# An antibody Fv against a Tindallia Spo0A homolog

The target is a stage 0 sporulation protein A homolog from Tindallia, possibly a single domain of it: MKILIVNDSRFETLVLETMLKELGLQTNSCDEYNAIEKARSEAPDLILVNLYMKEINGDVLIEKLKKVLPKGIYVLTSSNEKELRTKMKSKNVTTILKTPASKKDLKEMVKKVSTDYLSQ

The starting Fv is: VH: DVQLQESGPSLVKPSQTLSLTCSVTGDSEIDPYNSWIRKFPGNRLEYMGFVLDVANTFYNPSLKSRISITRDTSKNQYYLDLNSVTTEDTATYYCANYVNFYWGQGTLVTVSA VL: DIVLTQSPATLSVTPGNSVSLSCRASQSVGRALHWYQQKSHESPRLLIKYAFTRESGIPSRFSGSGSGTDFTLSINSVETEDFGMYFCQQQWDEALTFGGGTKLEIK

Predicted starting complex, target first:
């Protein structure tokens, strides 16, 4: 399973990358400016997109990413749990993840979406 | 609940290495992501650095030539080494978890001849 | 490094009055800005995380606002226990930094 992290925070990106790599997952990252190009070139299975970013919000970016990777798994992340739950109602978002996330939270999220991925 | 506890010498001579240990106890599900912060006598806080895993550490650029932060996950311990200390390194030293926002009590280290 | 500038450096207030403390970042930190209170010989106490989210056990008179570069900590009806140092901290860049602090003192 290949994972792409889309986040404009260097700190949050570094934390998420390290945790996912410790779980044995192939992981790469980019900011919102490069997300479409990276999605096209790497064809990740799972894309973690931060909700609040400088240039474009993650829910809007996911809509654009789905045009390039319609079968991708899209996870929206934020420290704002209330806003995440509102955005989860969108057809475009597979699931949500509150940040900062523990390694346990990441493992559980990956396990959940991996089951859904395989059932496609 | 989780507790972080700093330990080490309270007095260090100039030019020596200051070595501190942070021990984490309590809930075993705490992520092993620790940082070191110090507070100078004038109430200024300085972020010293953090450790994610063995290969991923970050150091404050002002300390980069003198600082080492390491961890031993089997002991739930985190270590700070600060080389070549001067009296300007006199401060209260804290360890903290940046994911869960837990802080230790702090330990005062005085650098004096 | 991202510089956090807190103003004012000292704020004198009569208990019962409300105050606002400012933190300005030299570049955008999104919402990754935290507010701490520190009293003498105590560890910093987290008040607000991620600009808006009050930590469990923190009284509702504390609130945070802002995003990007301009952030405010508000204390409605200051109580005598609120006097001490207040720091902002960014956790957006890997070079984490603190502001210089605001001392809240009795007028």
């Amino acid at each position: 399973m290949k994972i792409l992290i889309v986040n404009d925070s260097r700190f949050e990106t570094l934390v998420l990358e390290t945790m996912l790599k410790e779980l044995g997952l192939q992981t790469n990252s980019c900011d919102e400016y490069n997300a479409i190009e990276k999605a096209r070139s790497e064809a990740p299975d799972l894309i973690l997109v931060n909700l609040y970013m400088k240039e474009i919000n993650g829910d809007v970016l996911i809509e654009k990413l789905k045009k390039v990777l319609p079968k991708g798994i899209y996870v929206l992340t934020s420290s704002n749990e209330k806003e995440l739950r509102t955005k989860m109602k969108s057809k475009n978002v597979t699931t949500i993840l509150k940040t900062p996330a523990s390694k346990k939270d990441l493992k559980e999220m990956v396990k959940k979406v991996s089951t859904d991925y395989l059932s496609q | 609940d989780v507790q972080l506890q700093e330990s080490g010498p309270s007095l260090v001579k100039p030019s020596q290495t200051l070595s501190l240990t942070c021990s984490v106890t309590g809930d075993s599900e705490i992520d092993p992501y620790n940082s070191w912060i110090r507070k100078f006598p004038g109430n200024r806080l300085e972020y010293m650095g953090f450790v994610l895993d063995v290969a991923n550490t970050f150091y404050n650029p002002s300390l980069k030539s003198r600082i080492s932060i390491t961890r031993d996950t089997s002991k739930n311990q985190y270590y700070l080494d600060l080389n070549s200390v001067t009296t300007e390194d006199t401060a209260t030293y804290y360890c903290a978890n940046y994911v869960n926002f837990y802080w230790g009590q702090g330990t005062l280290v005085t650098v004096s001849a | 490094d991202i510089v956090l500038t807190q103003s004012p450096a000292t704020l004198s207030v009569t208990p019962g009055n409300s105050v606002s403390l400012s933190c300005r970042a030299s570049q955008s930190v999104g919402r990754a800005l935290h507010w701490y209170q520190q009293k003498s010989h105590e560890s910093p106490r987290l008040l607000i995380k991620y600009a808006f989210t009050r930590e469990s056990g923190i009284p509702s008179r504390f609130s945070g606002s802002g995003s990007g570069t301009d952030f405010t900590l508000s204390i409605n009806s200051v109580e005598t226990e609120d006097f001490g140092m207040y720091f902002c901290q960014q956790q957006w860049d890997e070079a984490l930094t603190f502001g210089g602090g605001t001392k809240l003192e009795i007028k």

The site centres on a target helix bearing R10, F11, L14, V15, T18 and E22, flanked by loop residues S9, S79 and P100 and by lysines K103 and K104. Binder residues are labelled heavy or light and numbered sequentially along each chain; unlabelled residues are the target's. Every structure and binding call here is computed, not measured.

## The S79 loop and the helix face

Round 1 mutates T to Q at light position 53, in CDR-L2, where threonine has no steady contact. The prediction is that this favours the interaction. Glutamine hydrogen-bonds to the S79 backbone, probably because it is long enough to reach. This variant becomes the parent sequence.

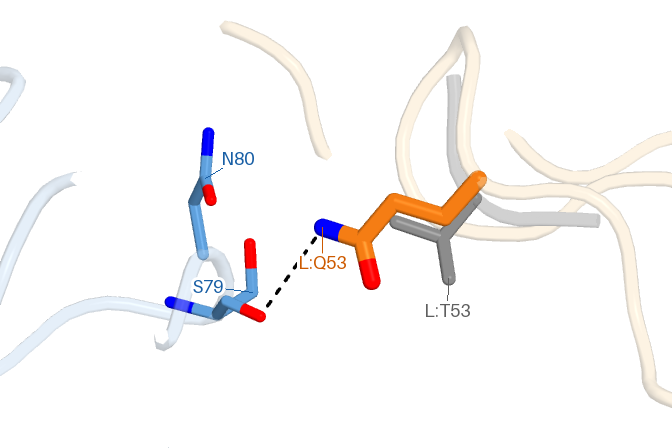
Light T to Q at position 53 beside S79 and N80, with the old side chain gray, the new one orange and the target blue. These views use one predicted model apiece and draw its polar contacts as dashes; a bond that most other predictions lack is treated as absent in the text.

Round 2 combines L to S at heavy position 52, V to K at heavy 54 and R to E at light 31. The leucine lies against L14, V15 and T18, the valine is free, and the arginine rests on Y52. Next to the parent, the variant is predicted to bind about equally well. Serine and lysine both hydrogen-bond to E22, while glutamate lets go of Y52. Polar gains may offset lost packing, and the parent stays.

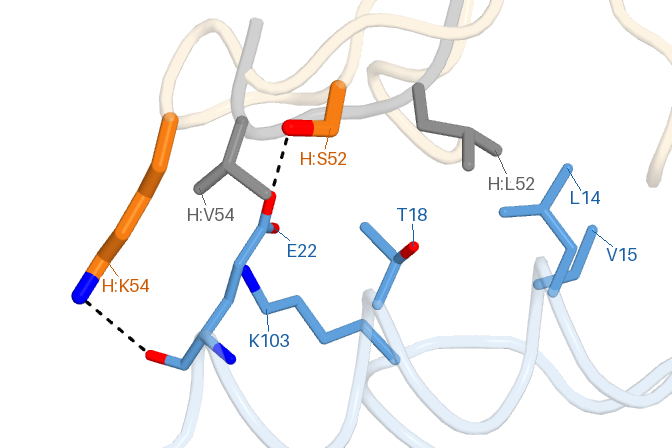
Heavy L to S at 52 and V to K at 54, with L14, V15, T18 and E22.

Round 3 makes V to I at heavy position 54, N to R at heavy 56, which grazes T18, and L to F at light 96, which touches F11. I expect this to weaken binding severely. Arginine hydrogen-bonds to T18, isoleucine stays free and phenylalanine still meets F11. Crowding around F11 is conceivable, but the contacts don't explain the drop.

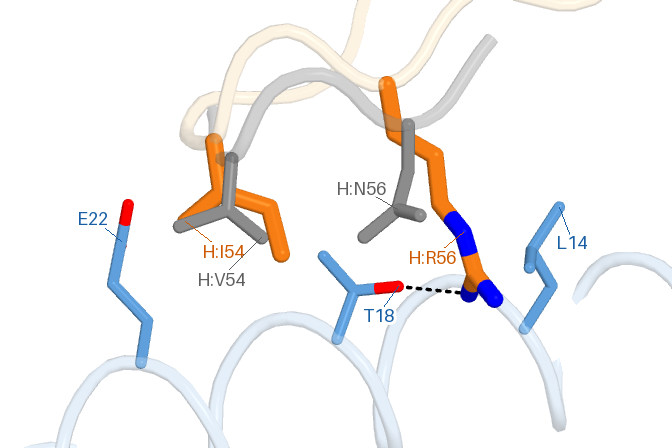
Heavy N to R at 56 and V to I at 54, with L14, T18 and E22.

## Around CDR-L3 and CDR-H2

Round 4 is W to Y at light position 92. Tryptophan covers D8 and S9, and its backbone hydrogen-bonds to S9, R10 and F11. The mutation leaves predicted affinity about unchanged. Tyrosine keeps that arrangement and adds hydrogen bonds to D8, suggesting that either ring can support the main-chain pairing.

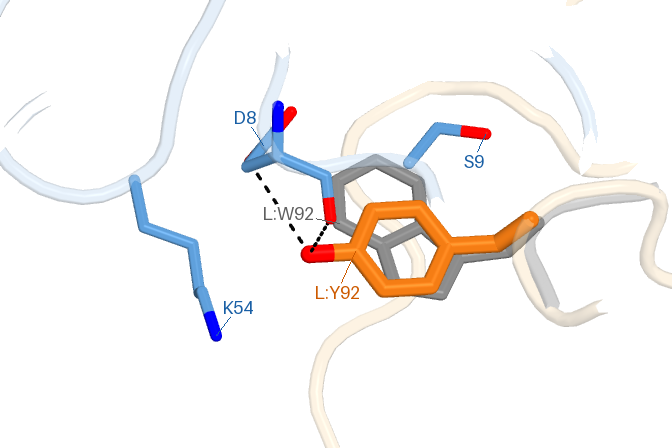
Light W to Y at 92, with D8, S9 and K54.

Round 5 changes N to L at heavy position 56, on the fringe of T18. The modelled complex forms about as readily. Leucine settles against L14 and T18, but heavy L52 loses L14, so packing seems merely redistributed.

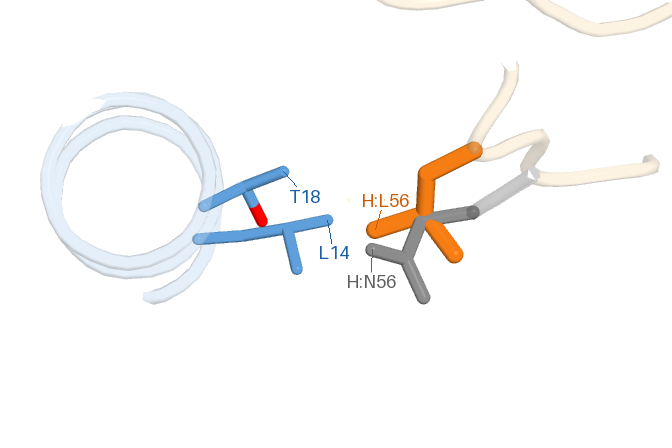
Heavy N to L at 56, with L14 and T18.

Round 6 makes three heavy mutations: D to E at position 31, D to E at 53 and V to K at 54. The first aspartate touches S102 and the K103 backbone, the second sits near the like-charged E22, and the valine is free. The computed interaction is essentially unaffected. Heavy E53 forms a salt bridge with K103, heavy E31 keeps only S102, and the lysine brushes E22. One link to K103 appears to replace another.

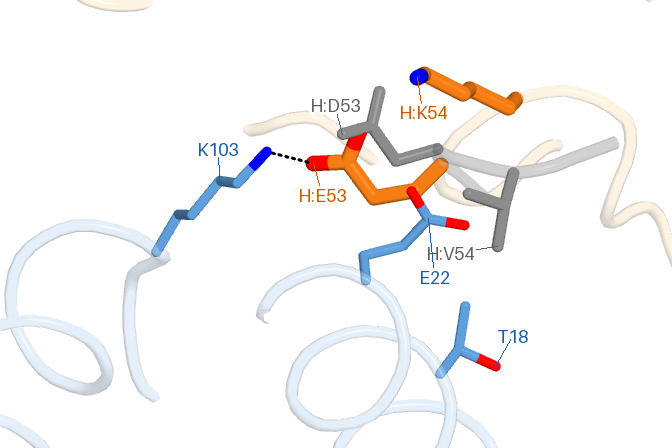
Heavy D to E at 53 and V to K at 54, with T18, E22 and K103.

## The light-chain rim

Round 7 puts R to W at light position 31, against Y52. This variant is predicted to bind worse than the parent. Tryptophan still lies on Y52, and heavy R71 gains a salt bridge with E22, so the contacts offer no clear cause. Glutamate was tolerated here in round 2, albeit in company, so I suspect bulk more than lost charge.

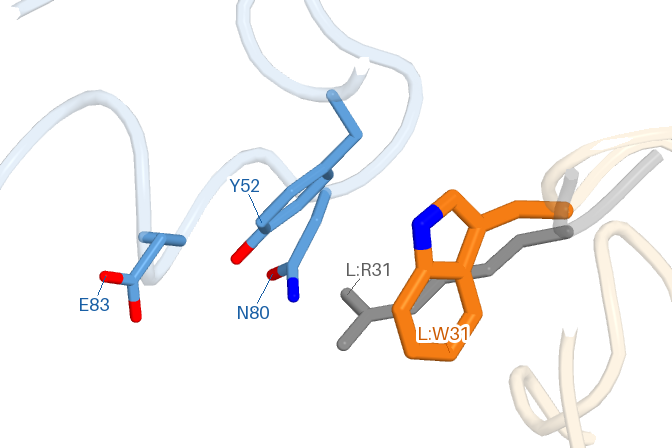
Light R to W at 31, with Y52, N80 and E83.

Round 8 is D to T at light position 93, which only skims R10 and F11. My expectation is that binding stays much the same. Threonine is equally peripheral, and heavy F58 takes over L14 from heavy F50.

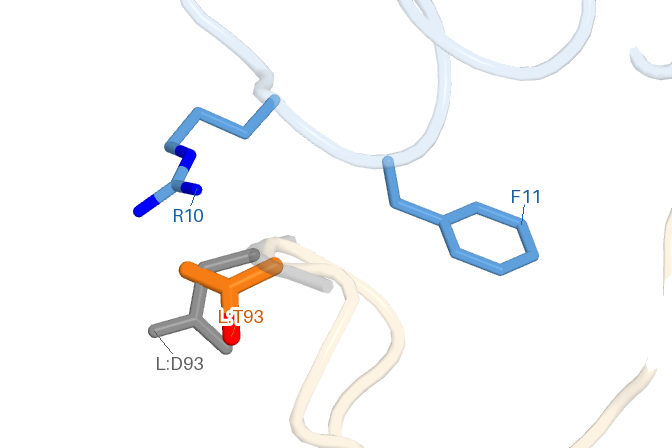
Light D to T at 93, with R10 and F11.

Round 9 changes the light chain by Y to N at position 50, Q to Y at 53 and D to E at 93. The old residues respectively cover S79 and P100, bond to the S79 backbone, and skim R10 and F11. Together these lower predicted affinity. Asparagine keeps S79 but not P100, the new tyrosine trades the backbone bond for packing on S79 and N80 and a bond to N80, and glutamate stays marginal. Either CDR-L2 loss could be responsible.

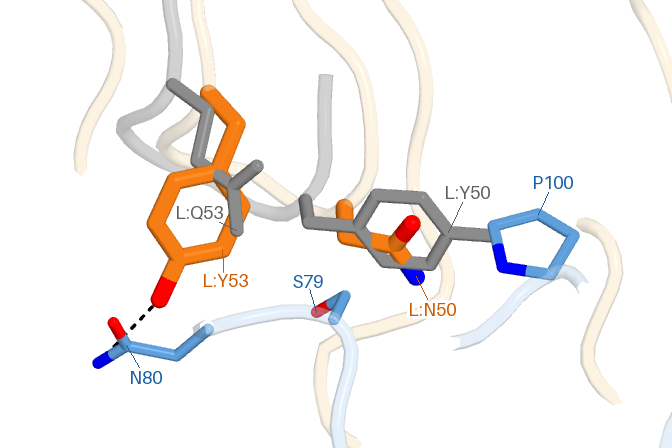
Light Q to Y at 53 and Y to N at 50, with S79, N80 and P100.

## The periphery of the helix

Round 10 makes V to D at heavy position 54, which has no steady partner. The complex is expected to form about as readily. Aspartate finds no partner either, consistent with an exposed position.

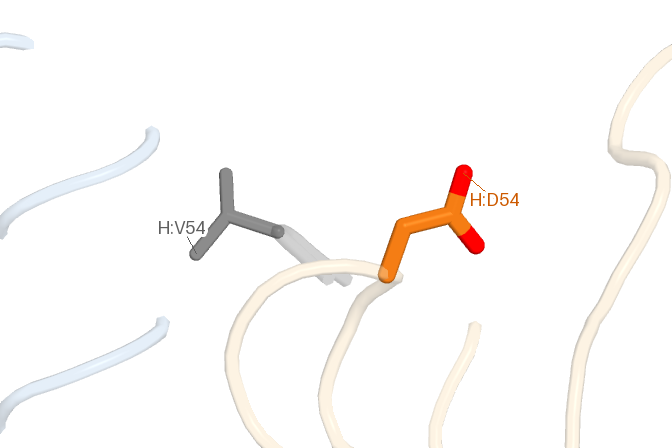
Heavy V to D at 54, with the old binder laid onto the new pose and no target residue near enough to draw.

Round 11 tries D to N at light position 93, at the edge of R10 and F11. The predicted interaction is again little affected. Asparagine sits just as loosely, so the charge seems dispensable in this parent.

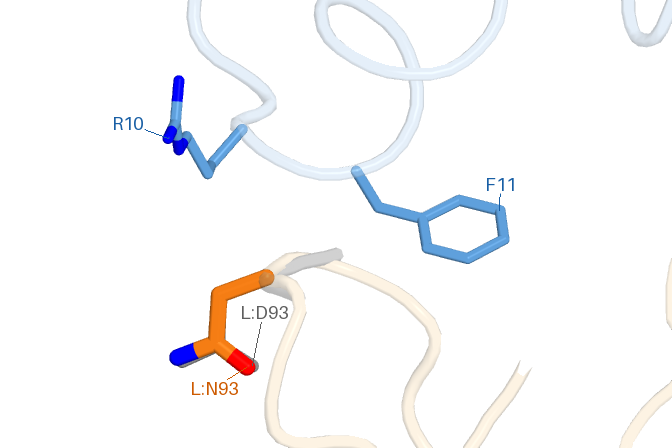
Light D to N at 93, with R10 and F11.

## The P100 and F11 patches

Round 12 combines D to Y at heavy position 53, beside E22, N to D at heavy 56, near T18, and Y to M at light 50, over S79 and P100. Against the parent, modelled binding is worse. Tyrosine lies on T18 and E22, aspartate disengages, and methionine keeps both partners, while heavy F50 loses L14. A flexible chain may cover proline less well than a ring does, but nothing isolates that.

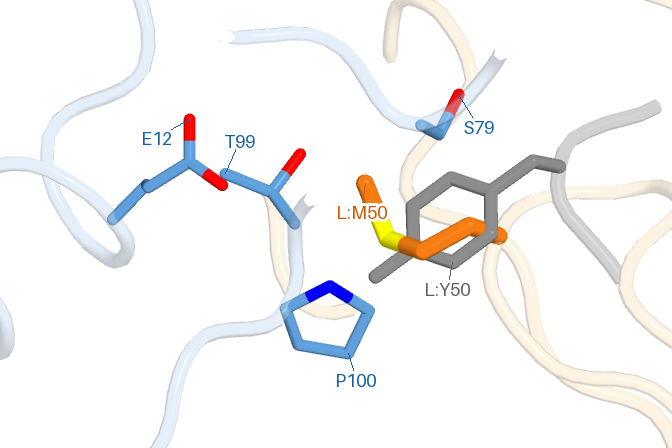
Light Y to M at 50, with E12, S79, T99 and P100.

Round 13 makes F to M at heavy position 50, D to F at heavy 53 and L to T at light 96. The old phenylalanine touches F11 and L14, the aspartate E22, and the leucine F11. I expect weaker binding. Methionine keeps only F11, threonine loses contact, and the new phenylalanine lies on E22 and K103. Thinner hydrophobic cover over F11 and L14 is the likeliest reason.

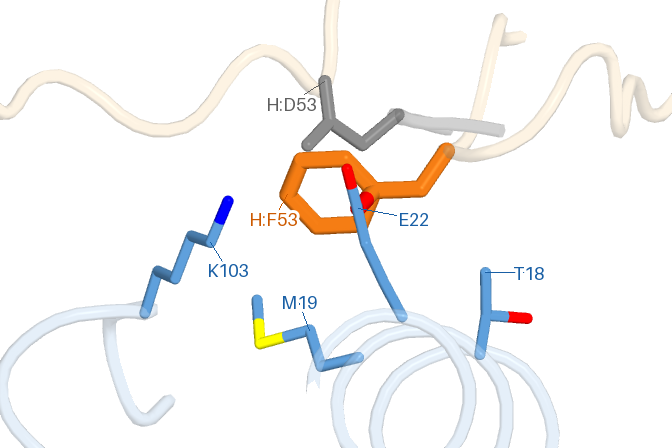
Heavy D to F at 53, with T18, M19, E22 and K103.

## Both flanks of the helix

Round 14 brings D to E at heavy position 31, A to Y at light 32 and E to I at light 94. The aspartate touches S102 and the K103 backbone, the alanine has no steady contact, and the glutamate pairs with R10. These mutations raise predicted affinity. Heavy E31 forms a salt bridge with K103. Light Y32 rests on S9 and E12 and hydrogen-bonds to N7, E12 and N50, while light I94 lies against R10 and L14. Filling an empty polar niche plausibly helps, though no mutation can be credited alone. All three enter the parent sequence.

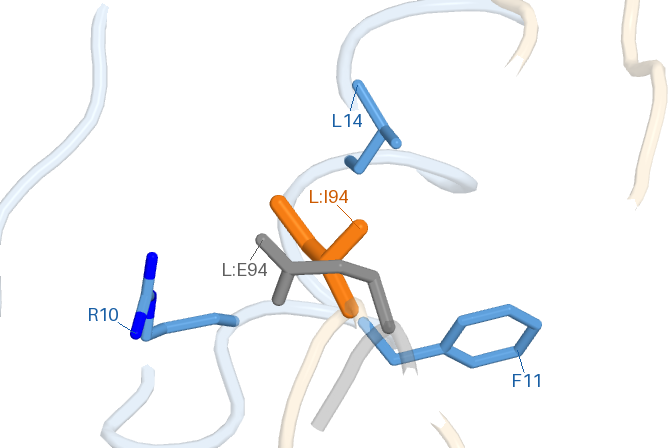
Light E to I at 94, with R10, F11 and L14.

Round 15 is D to H at heavy position 53, close to the like charge of E22. The modelled complex forms about as readily as the new parent's. Histidine rests on E22, and heavy V99 shifts from P100 to V15. The repulsion apparently costs little, and the parent stays.

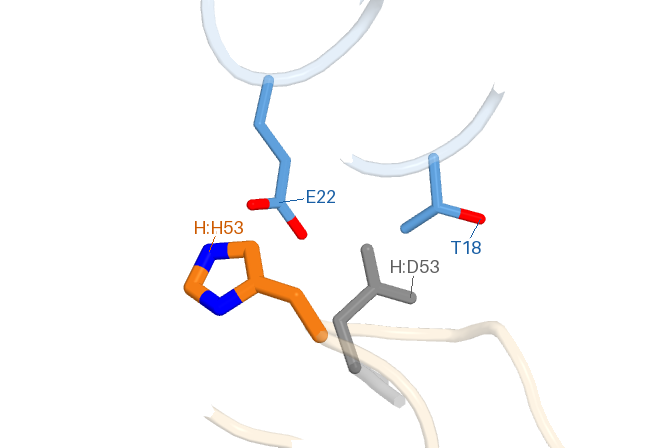
Heavy D to H at 53, with T18 and E22.

## The N7 to E12 stretch

Round 16 makes light mutations Y to T at position 32, Y to K at 50 and W to Y at 92. The old residues engage N7, S9, E12 and N50; S79 and P100; and D8 through F11, respectively. The interaction is predicted to be strongly disfavoured. Threonine hardly reaches E12, lysine bonds to E12 and T99 but abandons P100, and tyrosine preserves the backbone pairing. Since that last swap was neutral in the earlier parent, I suspect the two lost tyrosines.

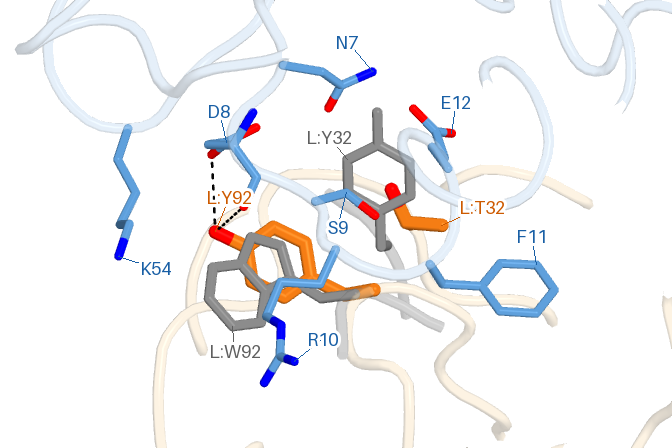
Light W to Y at 92 and Y to T at 32, with N7, D8, S9, R10, F11 and E12.

Round 17 combines F to E at heavy position 101, which has no steady contact, Q to S at light 91, against F11, and W to H at light 92, over D8, S9 and R10. The variant is computed to bind worse than the parent. Glutamate stays free, serine leaves F11 and bonds to S9 through its backbone, and histidine keeps the backbone pairing and reaches K54 but loses the packing. Light R31 also loses a salt bridge with E83. Extra hydrogen bonds apparently cannot replace the lost surface.

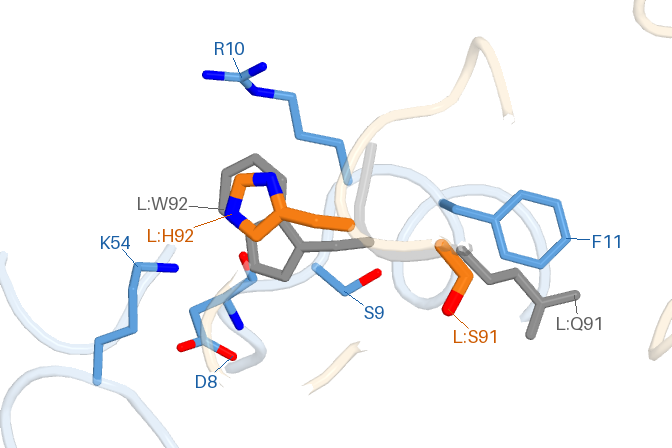
Light W to H at 92 and Q to S at 91, with D8, S9, R10, F11 and K54.

## What the target wants

The best design is the round 14 variant, which also carries light Q53 and is predicted to bind far better than the start: VH: DVQLQESGPSLVKPSQTLSLTCSVTGDSEIEPYNSWIRKFPGNRLEYMGFVLDVANTFYNPSLKSRISITRDTSKNQYYLDLNSVTTEDTATYYCANYVNFYWGQGTLVTVSA VL: DIVLTQSPATLSVTPGNSVSLSCRASQSVGRYLHWYQQKSHESPRLLIKYAFQRESGIPSRFSGSGSGTDFTLSINSVETEDFGMYFCQQQWDIALTFGGGTKLEIK

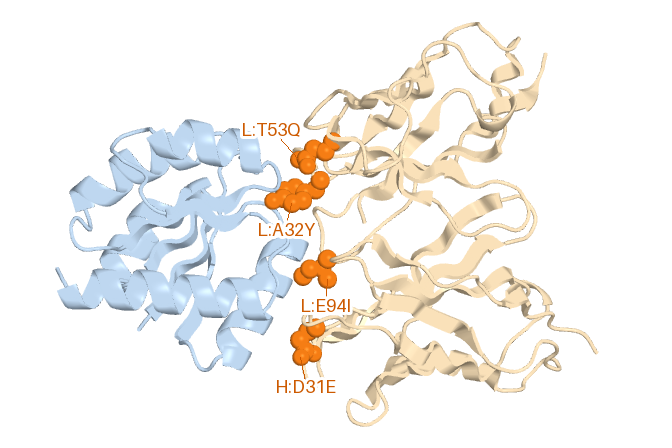
The final complex, with the target pale blue, the binder pale orange and the mutated side chains as orange spheres.

The predictions favour close packing around F11, L14 and V15, supplied by heavy F50 and L52 and light Q91, I94 and L96. They favour a large aromatic at light 92, whose backbone pairs with S9 through F11, and tyrosines at light 32, for the polar niche by E12, and light 50, over P100. Light Q53, bonding to S79, is the only gain shown in isolation. At the rim, heavy E29 and E31 meet K104 and K103, and light R31 meets E83.

Heavy 54 and light 93 look permissive, and single swaps at heavy 53 and 56 change little. The predictions argue against tryptophan at light 31 and, less directly because those mutations came in groups, against replacing either light tyrosine, resizing light L96 or thinning the packing on F11 and S9.